User: The target is a protein kinase domain-containing protein from rosids, possibly just one domain of it.

Target sequence: MAPEVLRRNYGREVDVWSAGVILYILLCGVPPFWAETEQGIAQAIIRSVVDFKRDPWPKVSDNAKDLVKKMLNPDPKQRLTAQQVLDHI

Starting minibinder: MSEDEALRRFTRRLAEWFKHRYRVLRLRERGEAGEEEERLLARMRELRDEMLYYAYEYRRFMESPERQRAFDEFIEVFVRFMAL

Predicted starting complex, target first:
Amino acid sequence: MAPEVLRRNYGREVDVWSAGVILYILLCGVPPFWAETEQGIAQAIIRSVVDFKRDPWPKVSDNAKDLVKKMLNPDPKQRLTAQQVLDHI
Amino acid sequence: MSEDEALRRFTRRLAEWFKHRYRVLRLRERGEAGEEEERLLARMRELRDEMLYYAYEYRRFMESPERQRAFDEFIEVFVRFMAL
């Protein structure tokens, strides 16, 4: 199996994660994983600690928070698929 | 339109856009470029335009100039990300 085929399989799960990052920023105005250096950003992504408690998150519906949490799941096998995102809303 | 409705309409289109993107990538992997790929790309462009509309509807509920500026910066990145 060629490496590019494996990357494309991983790309599907990465696409849902990327959509989750987009929704997170739309909902609160800041990226979910941030640091001053590229290495720090990578560490924040690996740690996968996402804040849903600062403003405006208390005003965001529980359903929207749950969706974003599941889209940003660090384990691609547990992460929602695109169809599951559609079914969630 | 309400804040929740704008968000719901944006999110639906975002999910559909990624679903079509996945299909396009699968078609390209198989060397099956053709009418199906072109239809999917055309639909993805429509979804992107609709997402922009609903994102700006959602922006109307942002109260601070700082939040609004953050949104404008997000849109610049978003447009580039959605250009395939």

The complexes are computer models, so every structure and binding outcome here is predicted rather than measured.

Is the Pro65Glu + Ala70Arg variant going to bind the target worse?

Reply: No, it is predicted to bind better, and becomes the best design so far. Binder Ala70 only grazes target Gly29, whereas the longer arginine rests against that loop residue, which may explain the gain. Position 65 makes no lasting contact either way, though its contribution can't be separated.

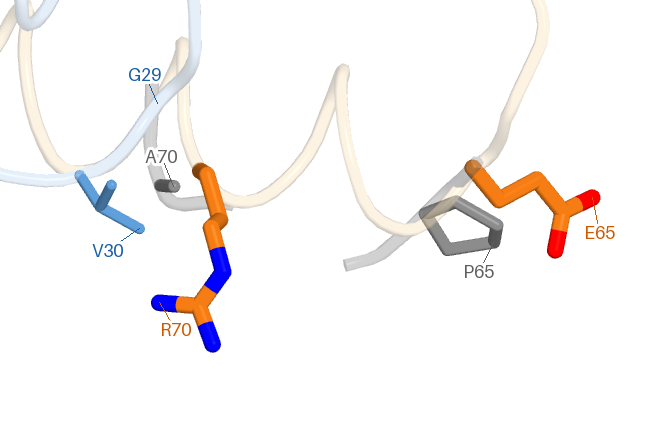
Ala70Arg and Pro65Glu, with target Gly29 and Val30; old side chains are gray, new ones orange and target residues blue. Each close-up shows one of several predicted models, with close polar atoms joined by dashes; the text counts only contacts that most of the models share.

User: Is Arg26Glu + Phe74Tyr likely to be harmful to binding?

Reply: Yes, likely harmful. Binder Glu26 removes a positive charge near target Arg8 but finds no partner. In the binder's third helix, Phe74 lies against target Ile25 and Leu26, while tyrosine trades Leu26 for Pro31. Its hydroxyl may suit this greasy patch poorly.

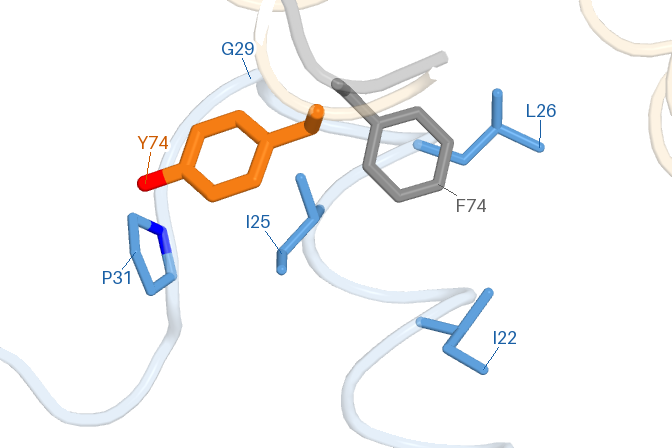
Phe74Tyr, with target Ile25, Leu26 and Pro31.

User: So if I introduce Thr11Ser + Arg12Leu, does binding go down?

Reply: Yes, predicted binding drops sharply. In the binder's first helix, serine lacks the methyl of Thr11 and only brushes target Leu23 and Ile89. Leu12 keeps target Ile89 but loses Leu86, which the long arginine reaches. Both swaps appear to thin the nonpolar packing.

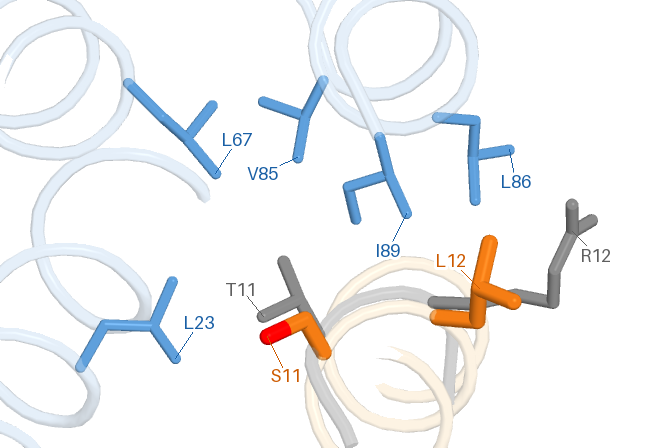
Thr11Ser and Arg12Leu, with target Leu23, Leu86 and Ile89.

User: Is the Phe74Tyr + Phe78Tyr variant going to bind worse?

Reply: Yes, much worse in the model. Binder Tyr74 leaves target Ile25 and Leu26 for Pro31. Tyr78 keeps target Ile22 and adds Val21 and Ile25, but binder Phe81 loses Ile22. Placing hydroxyls against this hydrophobic surface probably costs more than the new contacts repay.

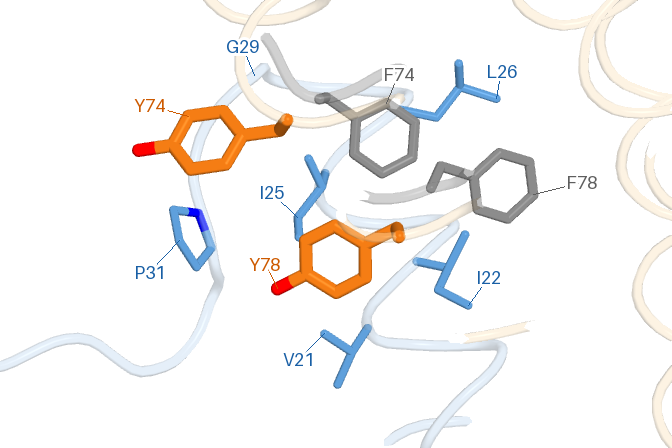
Phe74Tyr and Phe78Tyr, with target Val21, Ile22, Ile25 and Pro31.

User: Is Phe18Met + Arg26Thr likely to be harmful?

Reply: No, likely beneficial, and this becomes the best design so far. Binder Phe18 covers target Asp15, Ser18, Ala19 and Ile22; flexible methionine keeps Ala19 and shifts to Val16 and Ala82. Binder Thr26 makes no steady contact but removes the like charge near target Arg8. Either repacking or reduced repulsion could account for the gain.

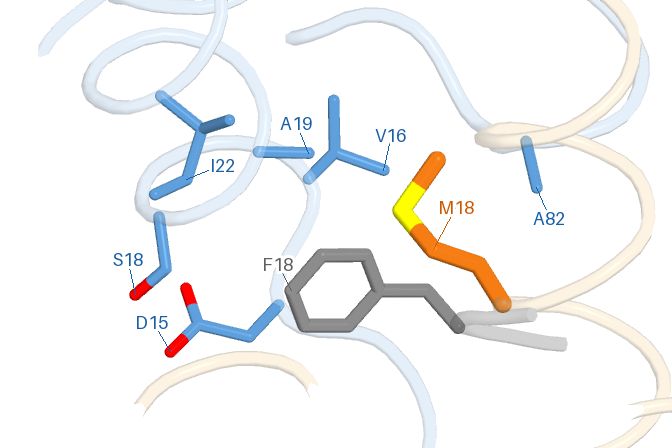
Phe18Met, with target Asp15, Val16, Ala19, Ile22 and Ala82.

User: If I introduce Phe74Tyr + Phe78Ala, does binding go down?

Reply: Yes, it is predicted to fall steeply. Binder Tyr74 again drifts toward the target loop, leaving Ile22 and Leu26 for Val30 and Pro31. Position 78 touches the target only lightly with either residue. Binder Arg67 also loses its hydrogen bond to the backbone of target Leu26, suggesting the third helix sits less well.

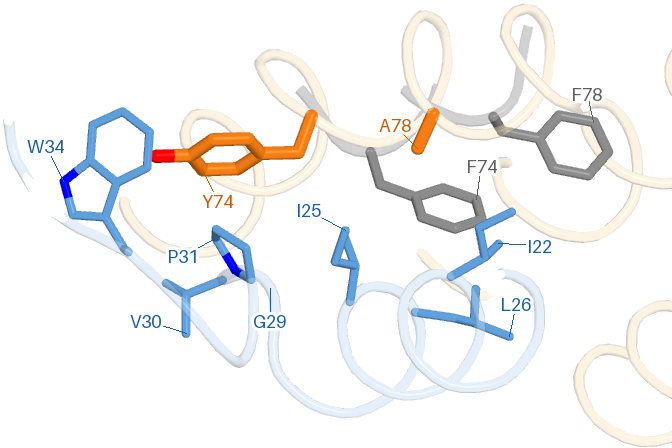
Phe74Tyr and Phe78Ala, with target Ile22, Leu26, Val30 and Pro31.

User: Is the Met18Phe + Phe78Ala variant going to bind worse?

Reply: Yes, the prediction is far worse. Binder Phe18 recovers its earlier contacts, including target Ile22, while Ala78 loses even the slight touch its ring has there. Binder Tyr58 also comes off target Leu27. Phe78 may support the surrounding packing more than its direct contact suggests.

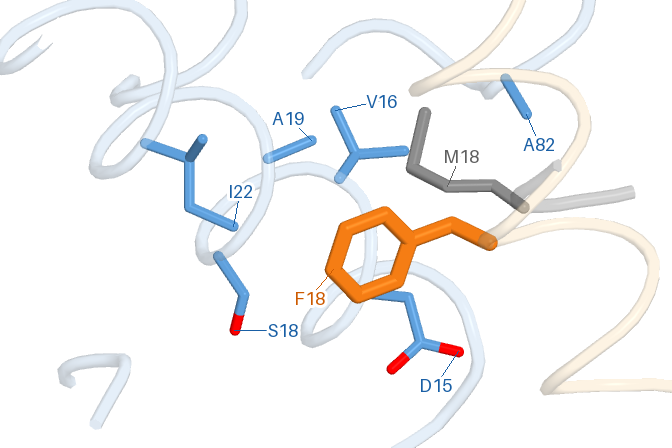
Met18Phe, with target Asp15, Ser18, Ala19 and Ile22.

User: Is Phe10Leu + Arg70Phe likely to hurt binding?

Reply: Yes, likely very harmful, though the model cannot place this binder reliably, so its contacts are unknown. The swaps remove binder Phe10's ring from target Leu23 and Leu26, and binder Arg70's hydrogen bond to the backbone of target Gly29. Either loss could matter.

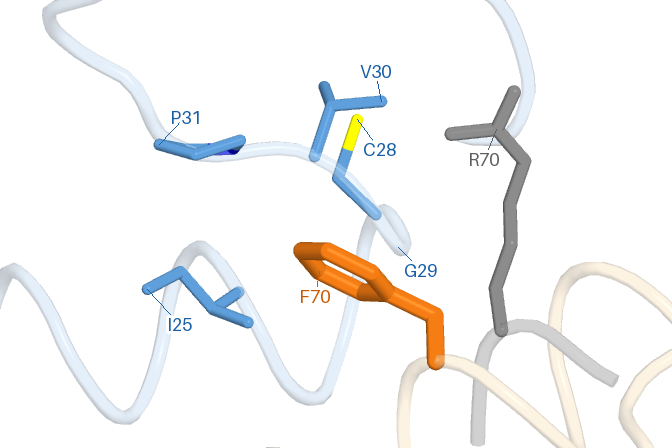
Arg70Phe, with target Cys28, Gly29 and Val30.

User: So with Arg8Ser + Glu63Val, does binding go down?

Reply: No, predicted binding holds about steady, and the best design so far stays. Binder Arg8 leans on target Ile89, which serine hardly reaches, and Val63 gives up the binder loop's salt bridge to target Lys59. Both interactions seem dispensable.

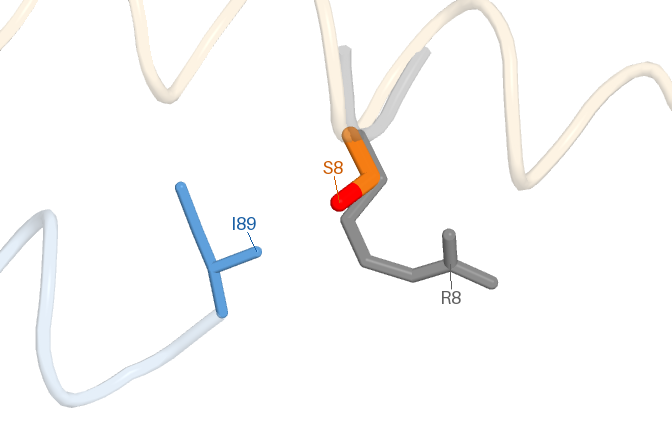
Arg8Ser, with target Ile89.

User: Is the Leu14Thr + Tyr22Val variant going to bind worse?

Reply: Yes, far worse by prediction. Binder Leu14 sits against target Ala19, which the shorter, more polar threonine scarcely meets. At binder position 22, tyrosine contacts target Glu13 and valine contacts Arg12 instead. Shrinking both side chains plausibly loosens the first helix's fit.

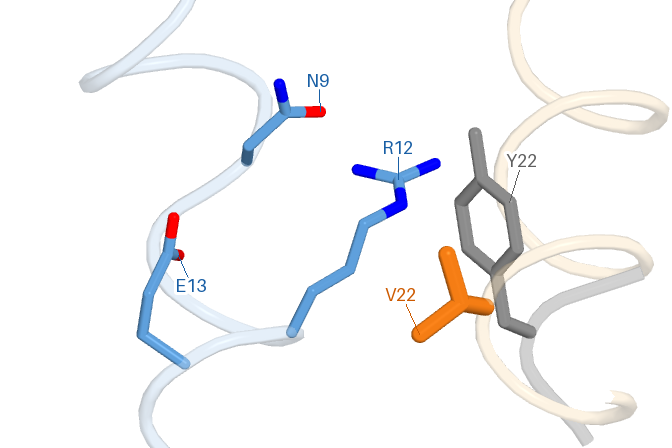
Tyr22Val, with target Arg12 and Glu13.

User: Is Arg67Lys + Phe81Met likely to be harmful?

Reply: Yes, likely severely. Binder Arg67 hydrogen-bonds to the backbone of target Leu26 and Leu27 and lies against Cys28. Lysine keeps the charge but lacks arginine's branched set of donors, and pairs with target Asp55 instead. Binder Met81 loses the ring's contacts with target Ser18, Ala19 and Ile22. The new salt bridge apparently cannot compensate.

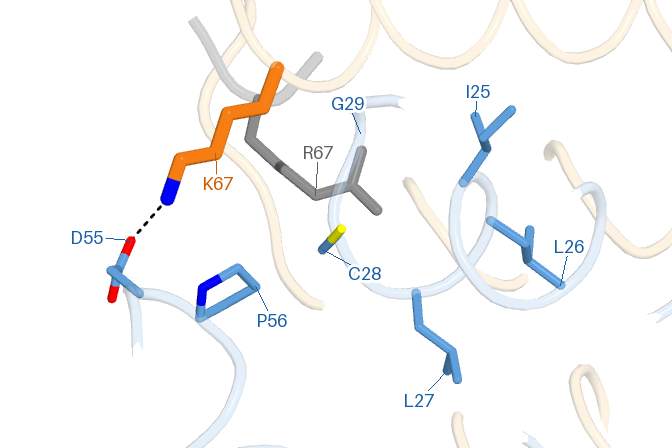
Arg67Lys, with target Leu26, Leu27, Cys28 and Asp55.

User: If I introduce Lys19Tyr + Arg70His, does binding drop?

Reply: Yes, a large drop is predicted. Binder His70 preserves the packing and backbone hydrogen bond with target Gly29. Binder Tyr19, however, loses lysine's contact with target Ala82 and hydrogen bond to Gln83. That is the more visible loss, though histidine's weaker charge could contribute.

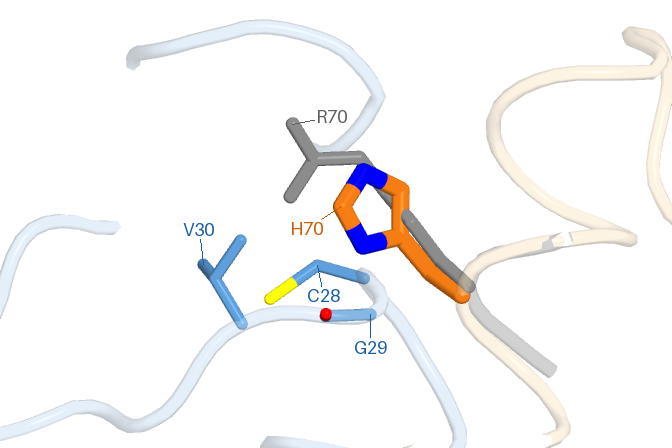
Arg70His, with target Gly29 and Val30.

User: Is the Arg21Gln + Phe71Tyr variant going to bind worse?

Reply: Yes, it is predicted to be much worse, with no trustworthy bound arrangement to inspect. Beforehand, binder Arg21 just grazes target Glu13, and binder Phe71 rests on target Leu26. Losing a positive charge near acidic residues or adding a hydroxyl beside leucine might be responsible.

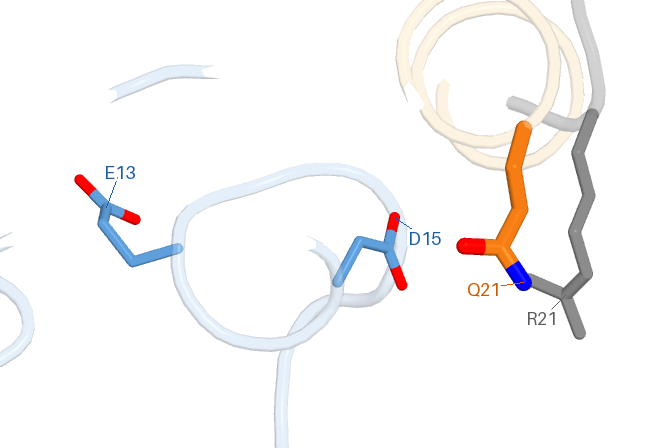
Arg21Gln, with target Glu13 and Asp15.

User: Is Leu25Ile + Arg70Asn likely to be harmful?

Reply: Yes, likely harmful. Binder Ile25 loses only a faint touch on target Arg12, and binder Asn70 keeps both the packing and hydrogen bond with target Gly29. The contacts don't explain this decline.

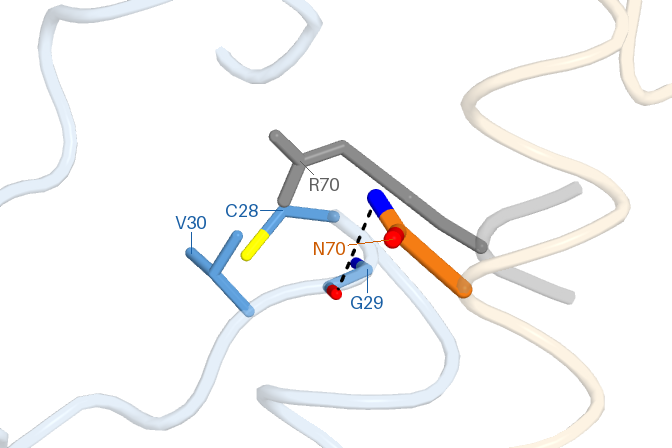
Arg70Asn, with target Cys28, Gly29 and Val30.

User: So if I introduce Leu7Ile + Arg8Tyr, does binding go down?

Reply: Yes, it drops in the model. Binder Ile7 still meets target Leu27, while Tyr8 only skims target Asn63 and Ile89. Binder Met18 loses target Ala82, and binder Phe81 loses Ala19. Since serine is tolerated at position 8, the cause may be tyrosine's bulk or isoleucine's branching rather than the missing arginine.

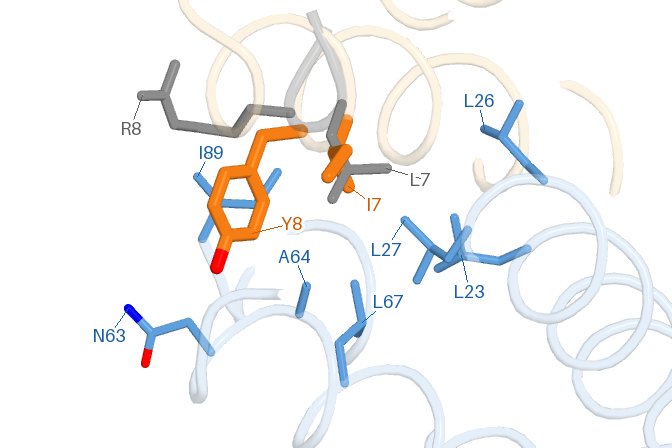
Leu7Ile and Arg8Tyr, with target Leu27, Asn63 and Ile89.

User: Is the Met18Phe + Lys19Glu variant going to bind worse?

Reply: No, it is predicted to bind better, making it the best design so far. Binder Glu19 keeps target Ala82 and trades the Gln83 hydrogen bond for a salt bridge with target Arg12. Phe18 returns to target Asp15, Ser18, Ala19 and Ile22, and binder Phe10 and Leu14 regain Ile22. Charge pairing and packing may both help. This also points to Phe78Ala as the likely problem in the earlier Met18Phe variant.

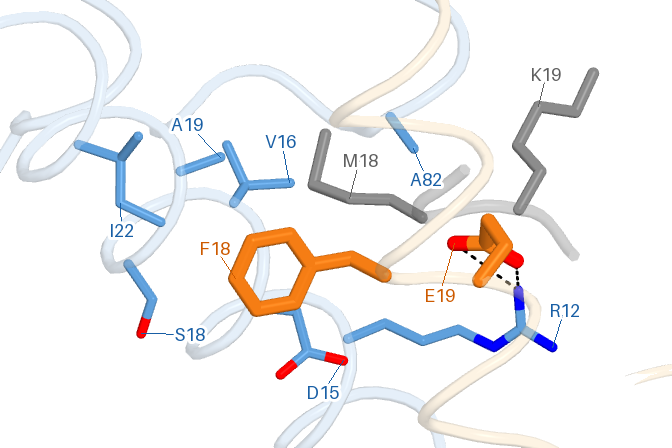
Met18Phe and Lys19Glu, with target Arg12, Asp15, Ala19, Ile22 and Ala82.

User: Is Arg8Gln + Leu14Glu likely to be harmful?

Reply: Yes, likely very harmful. Binder Gln8 keeps the contact with target Ile89. Binder Leu14 nestles among target Ala19, Ile22 and Leu23; glutamate loses Leu23 and puts a charge against nonpolar side chains, probably the main cost.

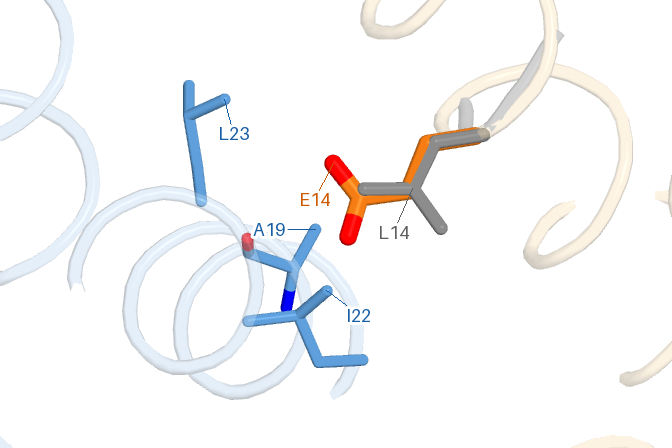
Leu14Glu, with target Ala19, Ile22 and Leu23.

User: Which design is best overall, and what does this target want?

Reply: The best carries Lys19Glu + Arg26Thr + Pro65Glu + Ala70Arg, with Phe18 restored. It is predicted to bind far better than the start, with a confidently modelled interface.

Final sequence: MSEDEALRRFTRRLAEWFEHRYRVLTLRERGEAGEEEERLLARMRELRDEMLYYAYEYRRFMESEERQRRFDEFIEVFVRFMAL

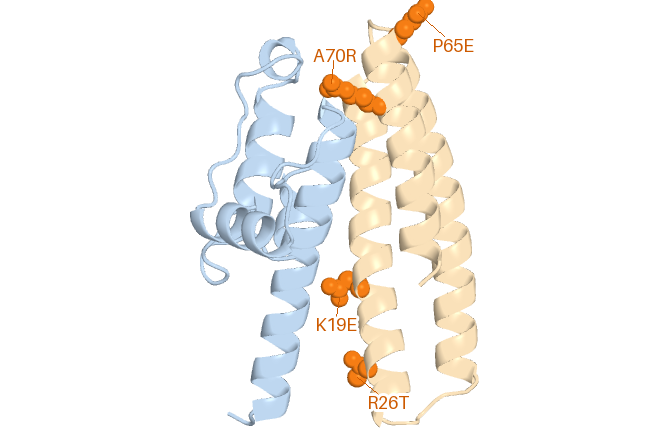
The final complex, with the target pale blue, the binder pale orange and side chains that differ from the start as orange spheres.

The predictions favor hydrophobic coverage of target Ala19, Ile22, Leu23, Ile25, Leu26 and Leu27. The binder supplies this with leucines at 7 and 14, Tyr58, and phenylalanines at 10, 18, 71, 74, 78 and 81, although methionine also serves at 18. Binder Thr11 and Arg12 extend the packing to target Leu86 and Ile89.

Around that core, the models favor binder arginines at 67, for the backbone of target Leu26 and Leu27, and at 70, against target Gly29. They also favor complementary charges: binder Glu19 opposite target Arg12, binder Arg21 opposite target Asp15, and neutral Thr26 in place of an arginine near target Arg8. Binder positions 8 and 63 look more forgiving.

The predictions argue against adding hydroxyls at binder positions 71, 74 and 78, putting polar or charged residues at 14, and shrinking the core side chains. Because the swaps come in pairs, these single-position preferences remain inferences.